# A nanobody against a ParB/Sulfiredoxin domain

The target is a ParB/Sulfiredoxin domain-containing protein from a candidate bacterial phylum, and the sequence may cover just one of its domains.

Target sequence: MEIIKEISENELILLFLKSELYSNRFGKQITDQIQKDNQNENIITNPDLSKETQNVYRRRLLEKYRGYGINKHLFDNFPEKITWHRYLITKSELEKVKYINYDYWNKLSSETRLPVIAARNIKNGLEIFNVSNNNFINASKYIKSGGEFPPIILVCKSLEDDIVILEGHLRVTAYFLEPECIPYKLEVVLGVSKDFANWKLY

Starting nanobody: EVQLVESGGGLVQTGGSLRLSCTASGSTFLRSPMGWYRQVPGTQYELVAGINVGGGARYEDSVKGRFTISRDNAKNTLYLQMNSLKPEDTGMYYCAGISPRNYEISWGQGTQVTVSS

The site comprises the target's helical stretch from Asn138 to Ser145, the following loop through Phe149, and nearby helical residues including Tyr22 and Leu170. Numbering is sequential along each chain, without an antibody scheme. All structures and binding effects here are computed, and none is measured. Each variant is made from the template, the best design so far. Substitutions always belong to the binder.

## CDR3 and the target helix

In R58N/R101P/N102H/Y103P, the original Arg58 touches target Gly146, while Arg101 and, faintly, Asn102 meet target Tyr22. Binder Tyr103 makes a backbone hydrogen bond to target Asn138 and packs against Asn138, Ala139, Tyr142, Phe149 and Leu170. The result is a large loss of predicted affinity, with no reliable pose. Two new prolines may distort CDR3, besides removing the tyrosine ring.

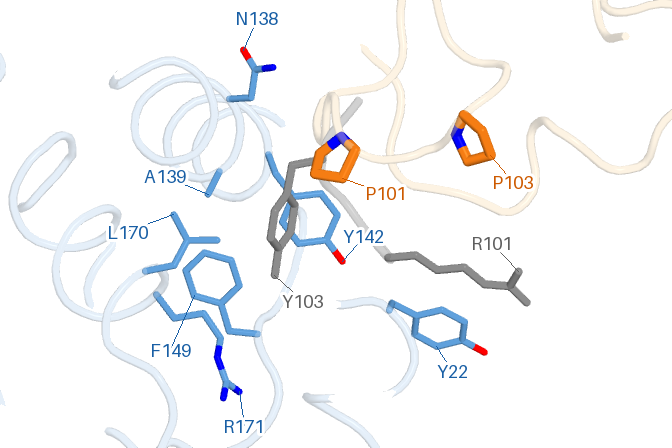
Y103P and R101P overlaid on the template pose near target Tyr22, Asn138 and Tyr142, with old side chains gray, new ones orange and target residues blue. Dashes in these pictures mark polar contacts in a single prediction; the discussion ignores those that don't recur across predictions.

G50Y/S99D/Y103H/I105L replaces Tyr103, Ile105 (against target Asn138), and Gly50 and Ser99, which graze target Ser145 and Tyr142 respectively. This binder is predicted to grip much worse, and its placement is uncertain. Histidine may be too small and polar for the tyrosine's niche, though the other substitutions could also matter.

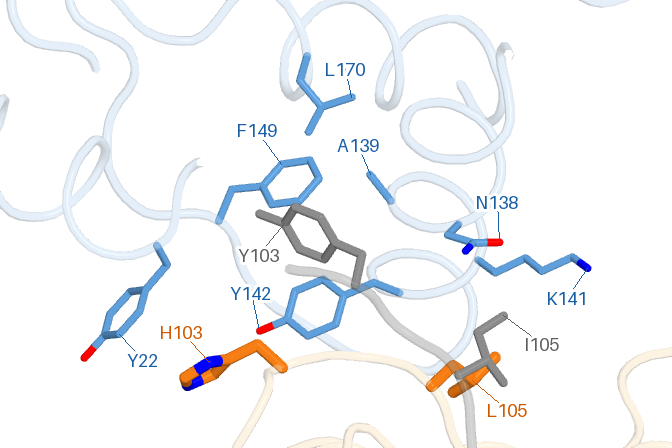
Y103H and I105L overlaid on the template pose beside target Asn138, Tyr142 and Phe149.

M34D/Y103M pairs the tyrosine with Met34, which only brushes target Ser145. When both substitutions enter the template, predicted binding weakens sharply and no dependable pose emerges. Methionine lacks a flat packing surface, and aspartate may disturb a normally buried position.

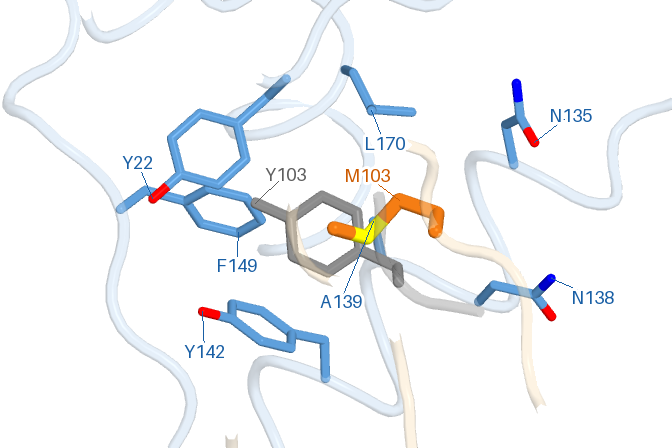
Y103M beside target Asn138, Tyr142 and Phe149.

T28G/R101Y changes Thr28, which has no lasting target contact, and Arg101, which rests on target Tyr22. With these present, the binder's hold is expected to stay about the same, so the template stands. Tyr101 also packs on Tyr22, suggesting that this contact does not need a positive charge.

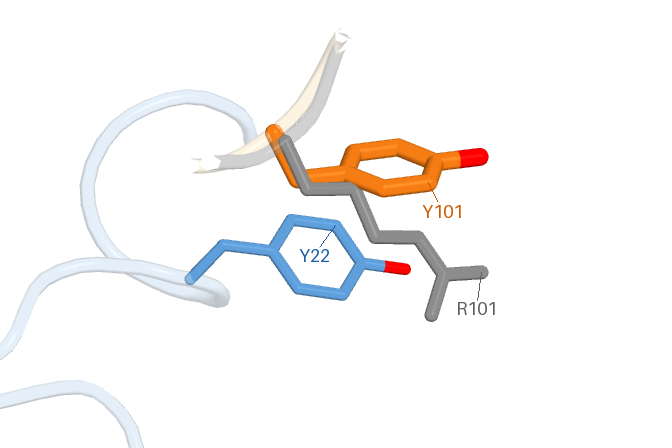
R101Y beside target Tyr22.

I98F/Y103V alters Tyr103 and Ile98, which lies against target Lys141 and Tyr142. Bearing these substitutions, the nanobody is predicted to bind far less strongly and has no clear pose. Phenylalanine may crowd the helix, while valine probably falls short of the tyrosine's reach.

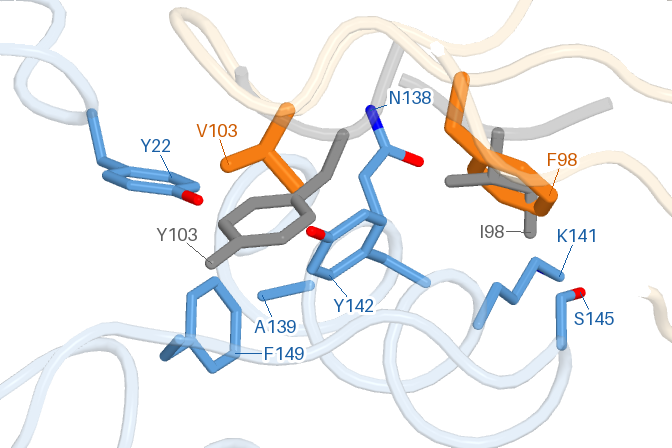
Y103V and I98F near target Lys141, Tyr142 and Phe149.

Y103L/I105L changes both binder residues that pack on target Asn138. Against the template, it ranks far lower for predicted binding, without a trustworthy pose. Both leucines are hydrophobic, so shape seems to matter as well.

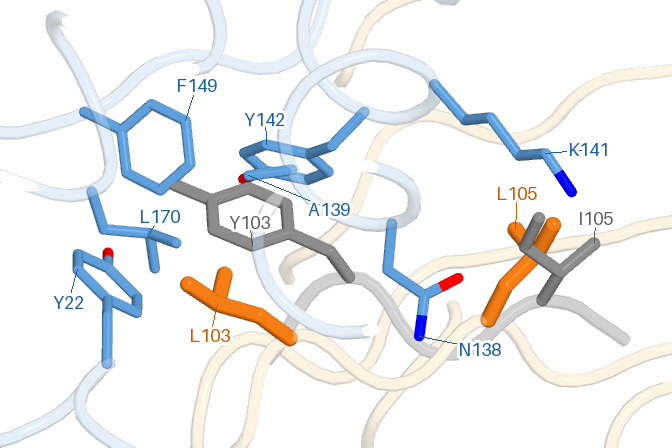
Y103L and I105L near target Asn138, Tyr142 and Phe149.

I98L/I105L swaps the isoleucines facing target Asn138, Lys141 and Tyr142 for their isomer. Predicted affinity drops steeply and the pose is unresolved, even with Tyr103 retained. Isoleucine's branching close to the backbone may support the packing or CDR3's shape at one or both positions.

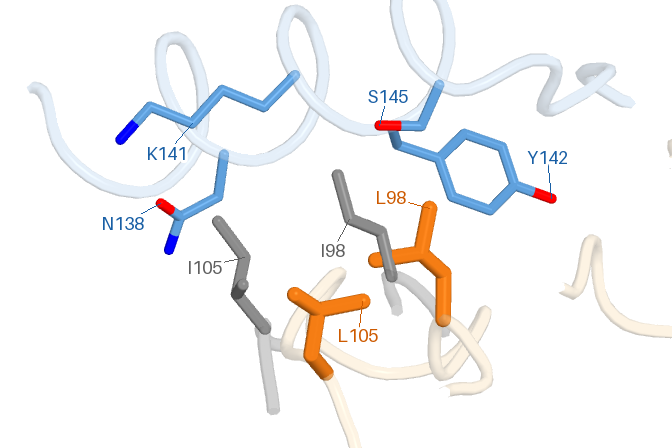
I98L and I105L beside target Asn138, Lys141 and Tyr142.

I51Y/N52T/Y103M/I105S changes Tyr103 and Ile105 together with Ile51, which skims target Ser145, and Asn52, which meets target Gly146. The modelled grip is much worse, with no convincing placement. Disturbing the helix and loop contacts together may leave too little to anchor the binder.

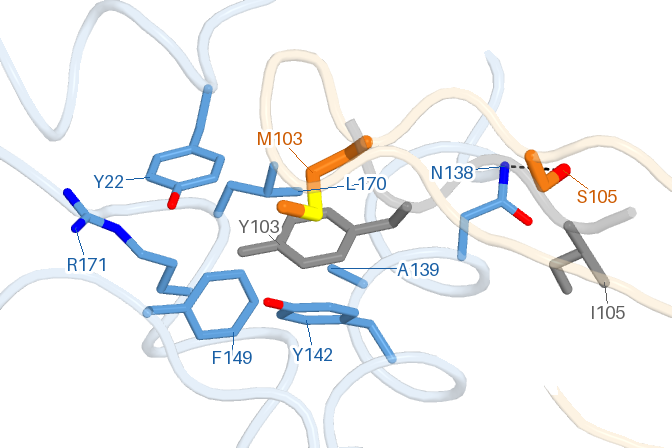
Y103M and I105S near target Asn138, Tyr142 and Leu170.

G56N/I105M involves Gly56, which has no regular target partner, and Ile105 on target Asn138. Introduced into the template, the pair greatly weakens predicted binding. Met105 packs on target Lys141 instead, and Asn56 stays clear. Losing the isoleucine's fit is a plausible cause, but so is losing glycine's backbone freedom.

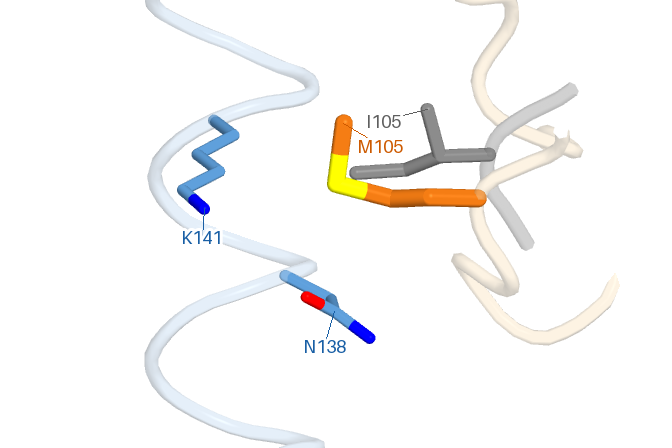
I105M beside target Asn138 and Lys141.

R58L/I98L/R101G/Y103S replaces side chains that meet target Gly146, Lys141, Tyr22 and the patch around Tyr142. The binder's hold is expected to loosen severely, and no pose is credible. Glycine and serine probably leave much of the packing surface uncovered.

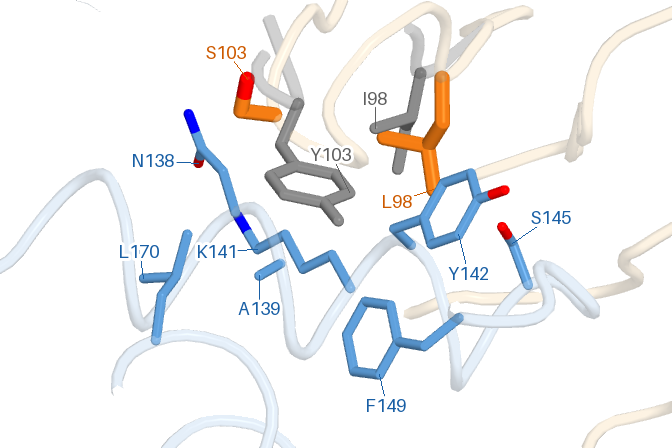
Y103S and I98L overlaid on the template pose near target Lys141, Tyr142 and Phe149.

R101Y/N102W/Y103M/I105S rewrites the CDR3 stretch running from target Tyr22 to Asn138. This variant is predicted to bind far less strongly, with its position undetermined. Since R101Y is tolerated alongside T28G, the other substitutions are the likelier cause.

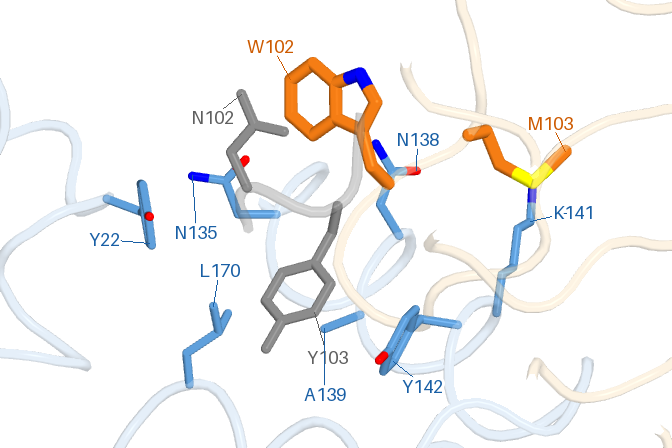
Y103M and N102W overlaid on the template pose near target Tyr22, Asn138 and Tyr142.

## The helix end, the adjoining loop and Tyr22

P33V/E104G changes CDR1's Pro33, which sits against target Tyr142, Ser145 and Gly147, and Glu104, which has no persistent contact. It ranks above the template for predicted binding and becomes the new template. Val33 keeps the proline's partners, and Gly104 remains out of contact. Binder Tyr37 gains a hydrogen bond to target Ser145, binder Asn52 gains one to the Gly146 backbone, and Ile105 now also reaches target Lys141. Added backbone freedom from either substitution may let the binder settle more snugly.

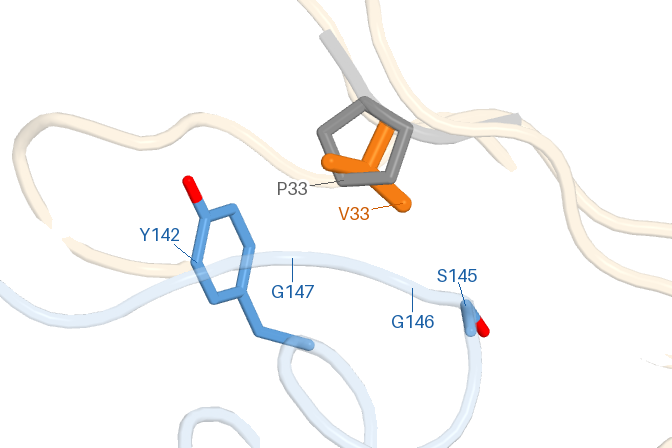
P33V beside target Tyr142, Ser145, Gly146 and Gly147.

M34F/S99T enlarges two residues that just skim target Ser145 and Tyr142 respectively. Predicted affinity falls. Both replacements remain marginal contacts, while binder Pro100 picks up target Tyr22 and binder Leu47 loses target Ser145. The extra bulk may shift the binder indirectly.

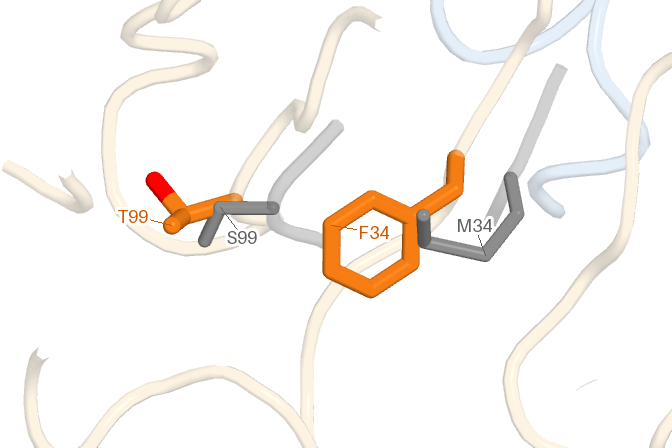
M34F and S99T, with no target residue near enough to draw.

T28G/V53P/G54R/R101Y changes Arg101, on target Tyr22, and three residues without stable contacts. The binder is predicted to grip better, and this becomes the template. Arg54 forms a salt bridge with target Glu148, Tyr101 keeps Tyr22, and Gly28 and Pro53 make no lasting contact. Val33 gains target Gly146, while Ile105 lets go of Lys141. Because T28G/R101Y was neutral earlier, the CDR2 pair may be responsible, through charge pairing or a stiffer loop.

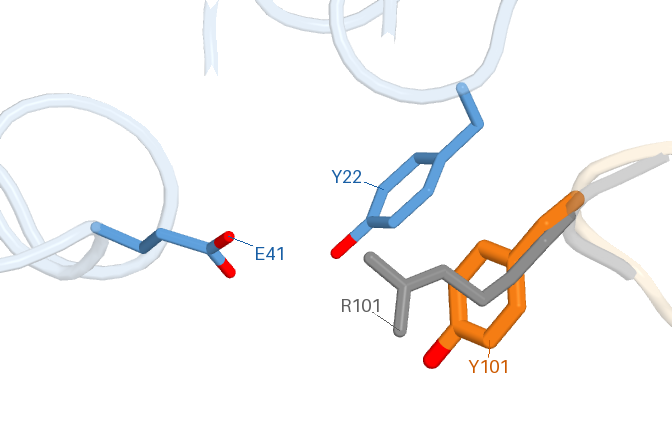
R101Y with target Tyr22 and Glu41.

Y101L/I105K replaces the residues resting on target Tyr22 and Asn138 respectively. In the template, these substitutions weaken predicted binding greatly. Leu101 still meets Tyr22, but Lys105 only grazes target Lys141, which binder Ile98 no longer packs against. Repulsion between the lysines may compound the loss of isoleucine's fit.

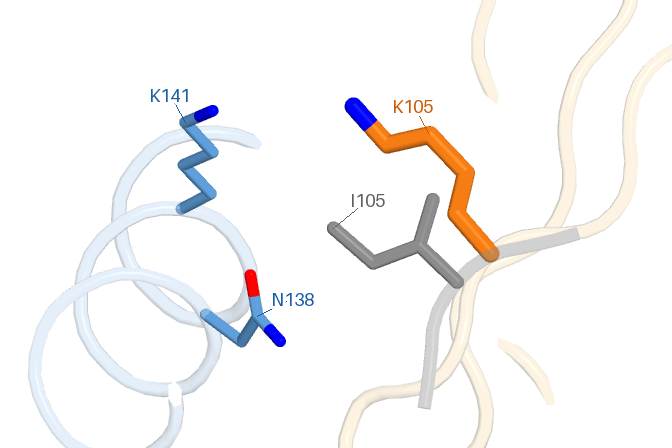
I105K beside target Asn138 and Lys141.

R54G/G56S changes Arg54, the partner of target Glu148, and the non-contacting Gly56. The binder's hold is expected to remain about the same, and the template is kept. Neither new residue engages the target steadily. The salt bridge therefore seems dispensable, which hints at a role for Pro53 in the earlier gain, though no variant isolates it.

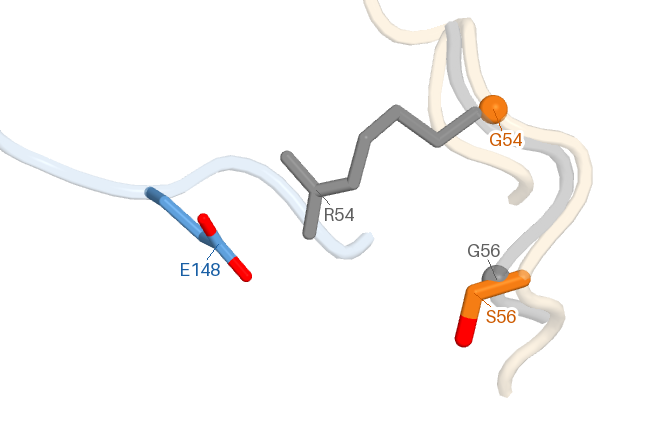
R54G and G56S near target Glu148.

V33F/P100L/Y101M/Y103V changes Val33, Pro100 and Tyr103, all touching target Tyr142, plus Tyr101 on target Tyr22. The nanobody is predicted to bind much less strongly and lacks a reliable pose. Reshaping so much of the packing around Tyr142 probably spoils the fit.

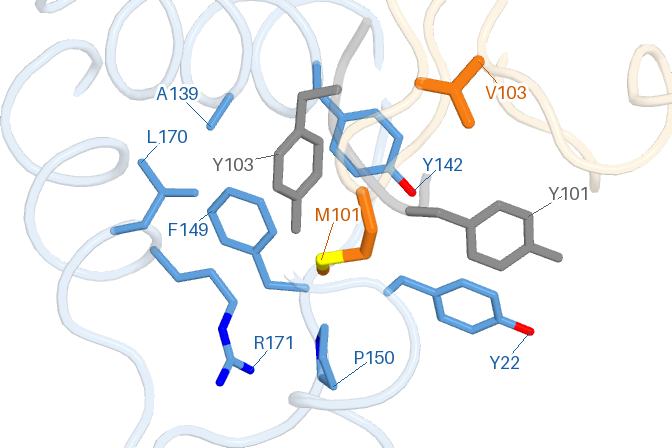
Y103V and Y101M overlaid on the template pose near target Tyr22, Tyr142 and Phe149.

## The assembled interface

The best design carries T28G/P33V/V53P/G54R/R101Y/E104G. Its predicted binding is far better than the starting nanobody's, and its interface is modelled with confidence.

Best design: EVQLVESGGGLVQTGGSLRLSCTASGSGFLRSVMGWYRQVPGTQYELVAGINPRGGARYEDSVKGRFTISRDNAKNTLYLQMNSLKPEDTGMYYCAGISPYNYGISWGQGTQVTVSS

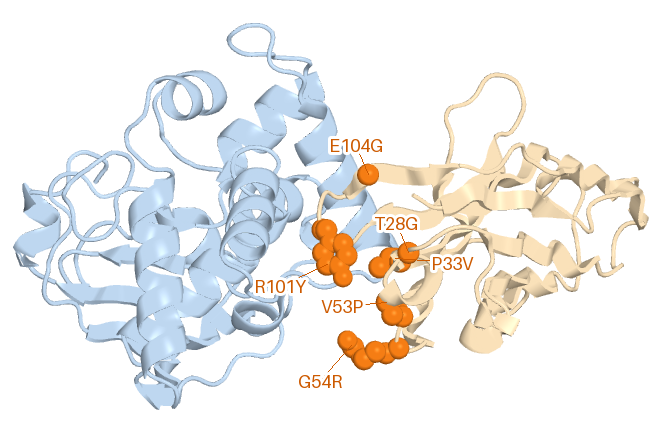
The whole complex, with the target pale blue, the binder pale orange and side chains changed from the start as orange spheres.

The predictions favor close packing along the target helix, with binder Val33, Ile98, Pro100 and Tyr103 around target Tyr142. They favor tyrosine at 103, reaching target Phe149 and Leu170, and isoleucine at 98 and 105. Every variant replacing any of these three fares far worse, although always with other substitutions present.

At the helix end, the favored design uses hydrogen bonds: binder Tyr37 to target Ser145, the Ile51 backbone to the Ser145 backbone, and Asn52 and Arg58 to the backbones of target Gly146 and Ile143 respectively. Binder Leu47 adds packing on target Lys144. Target Tyr22 accepts arginine or tyrosine at binder position 101, and a positive partner for target Glu148 appears optional.

The predictions favor keeping Gly104 with Val33, and Pro53 in CDR2. They argue against trading away the ring at 103, swapping the isoleucines even for leucine, placing lysine near target Lys141, or enlarging positions 34 and 99 together.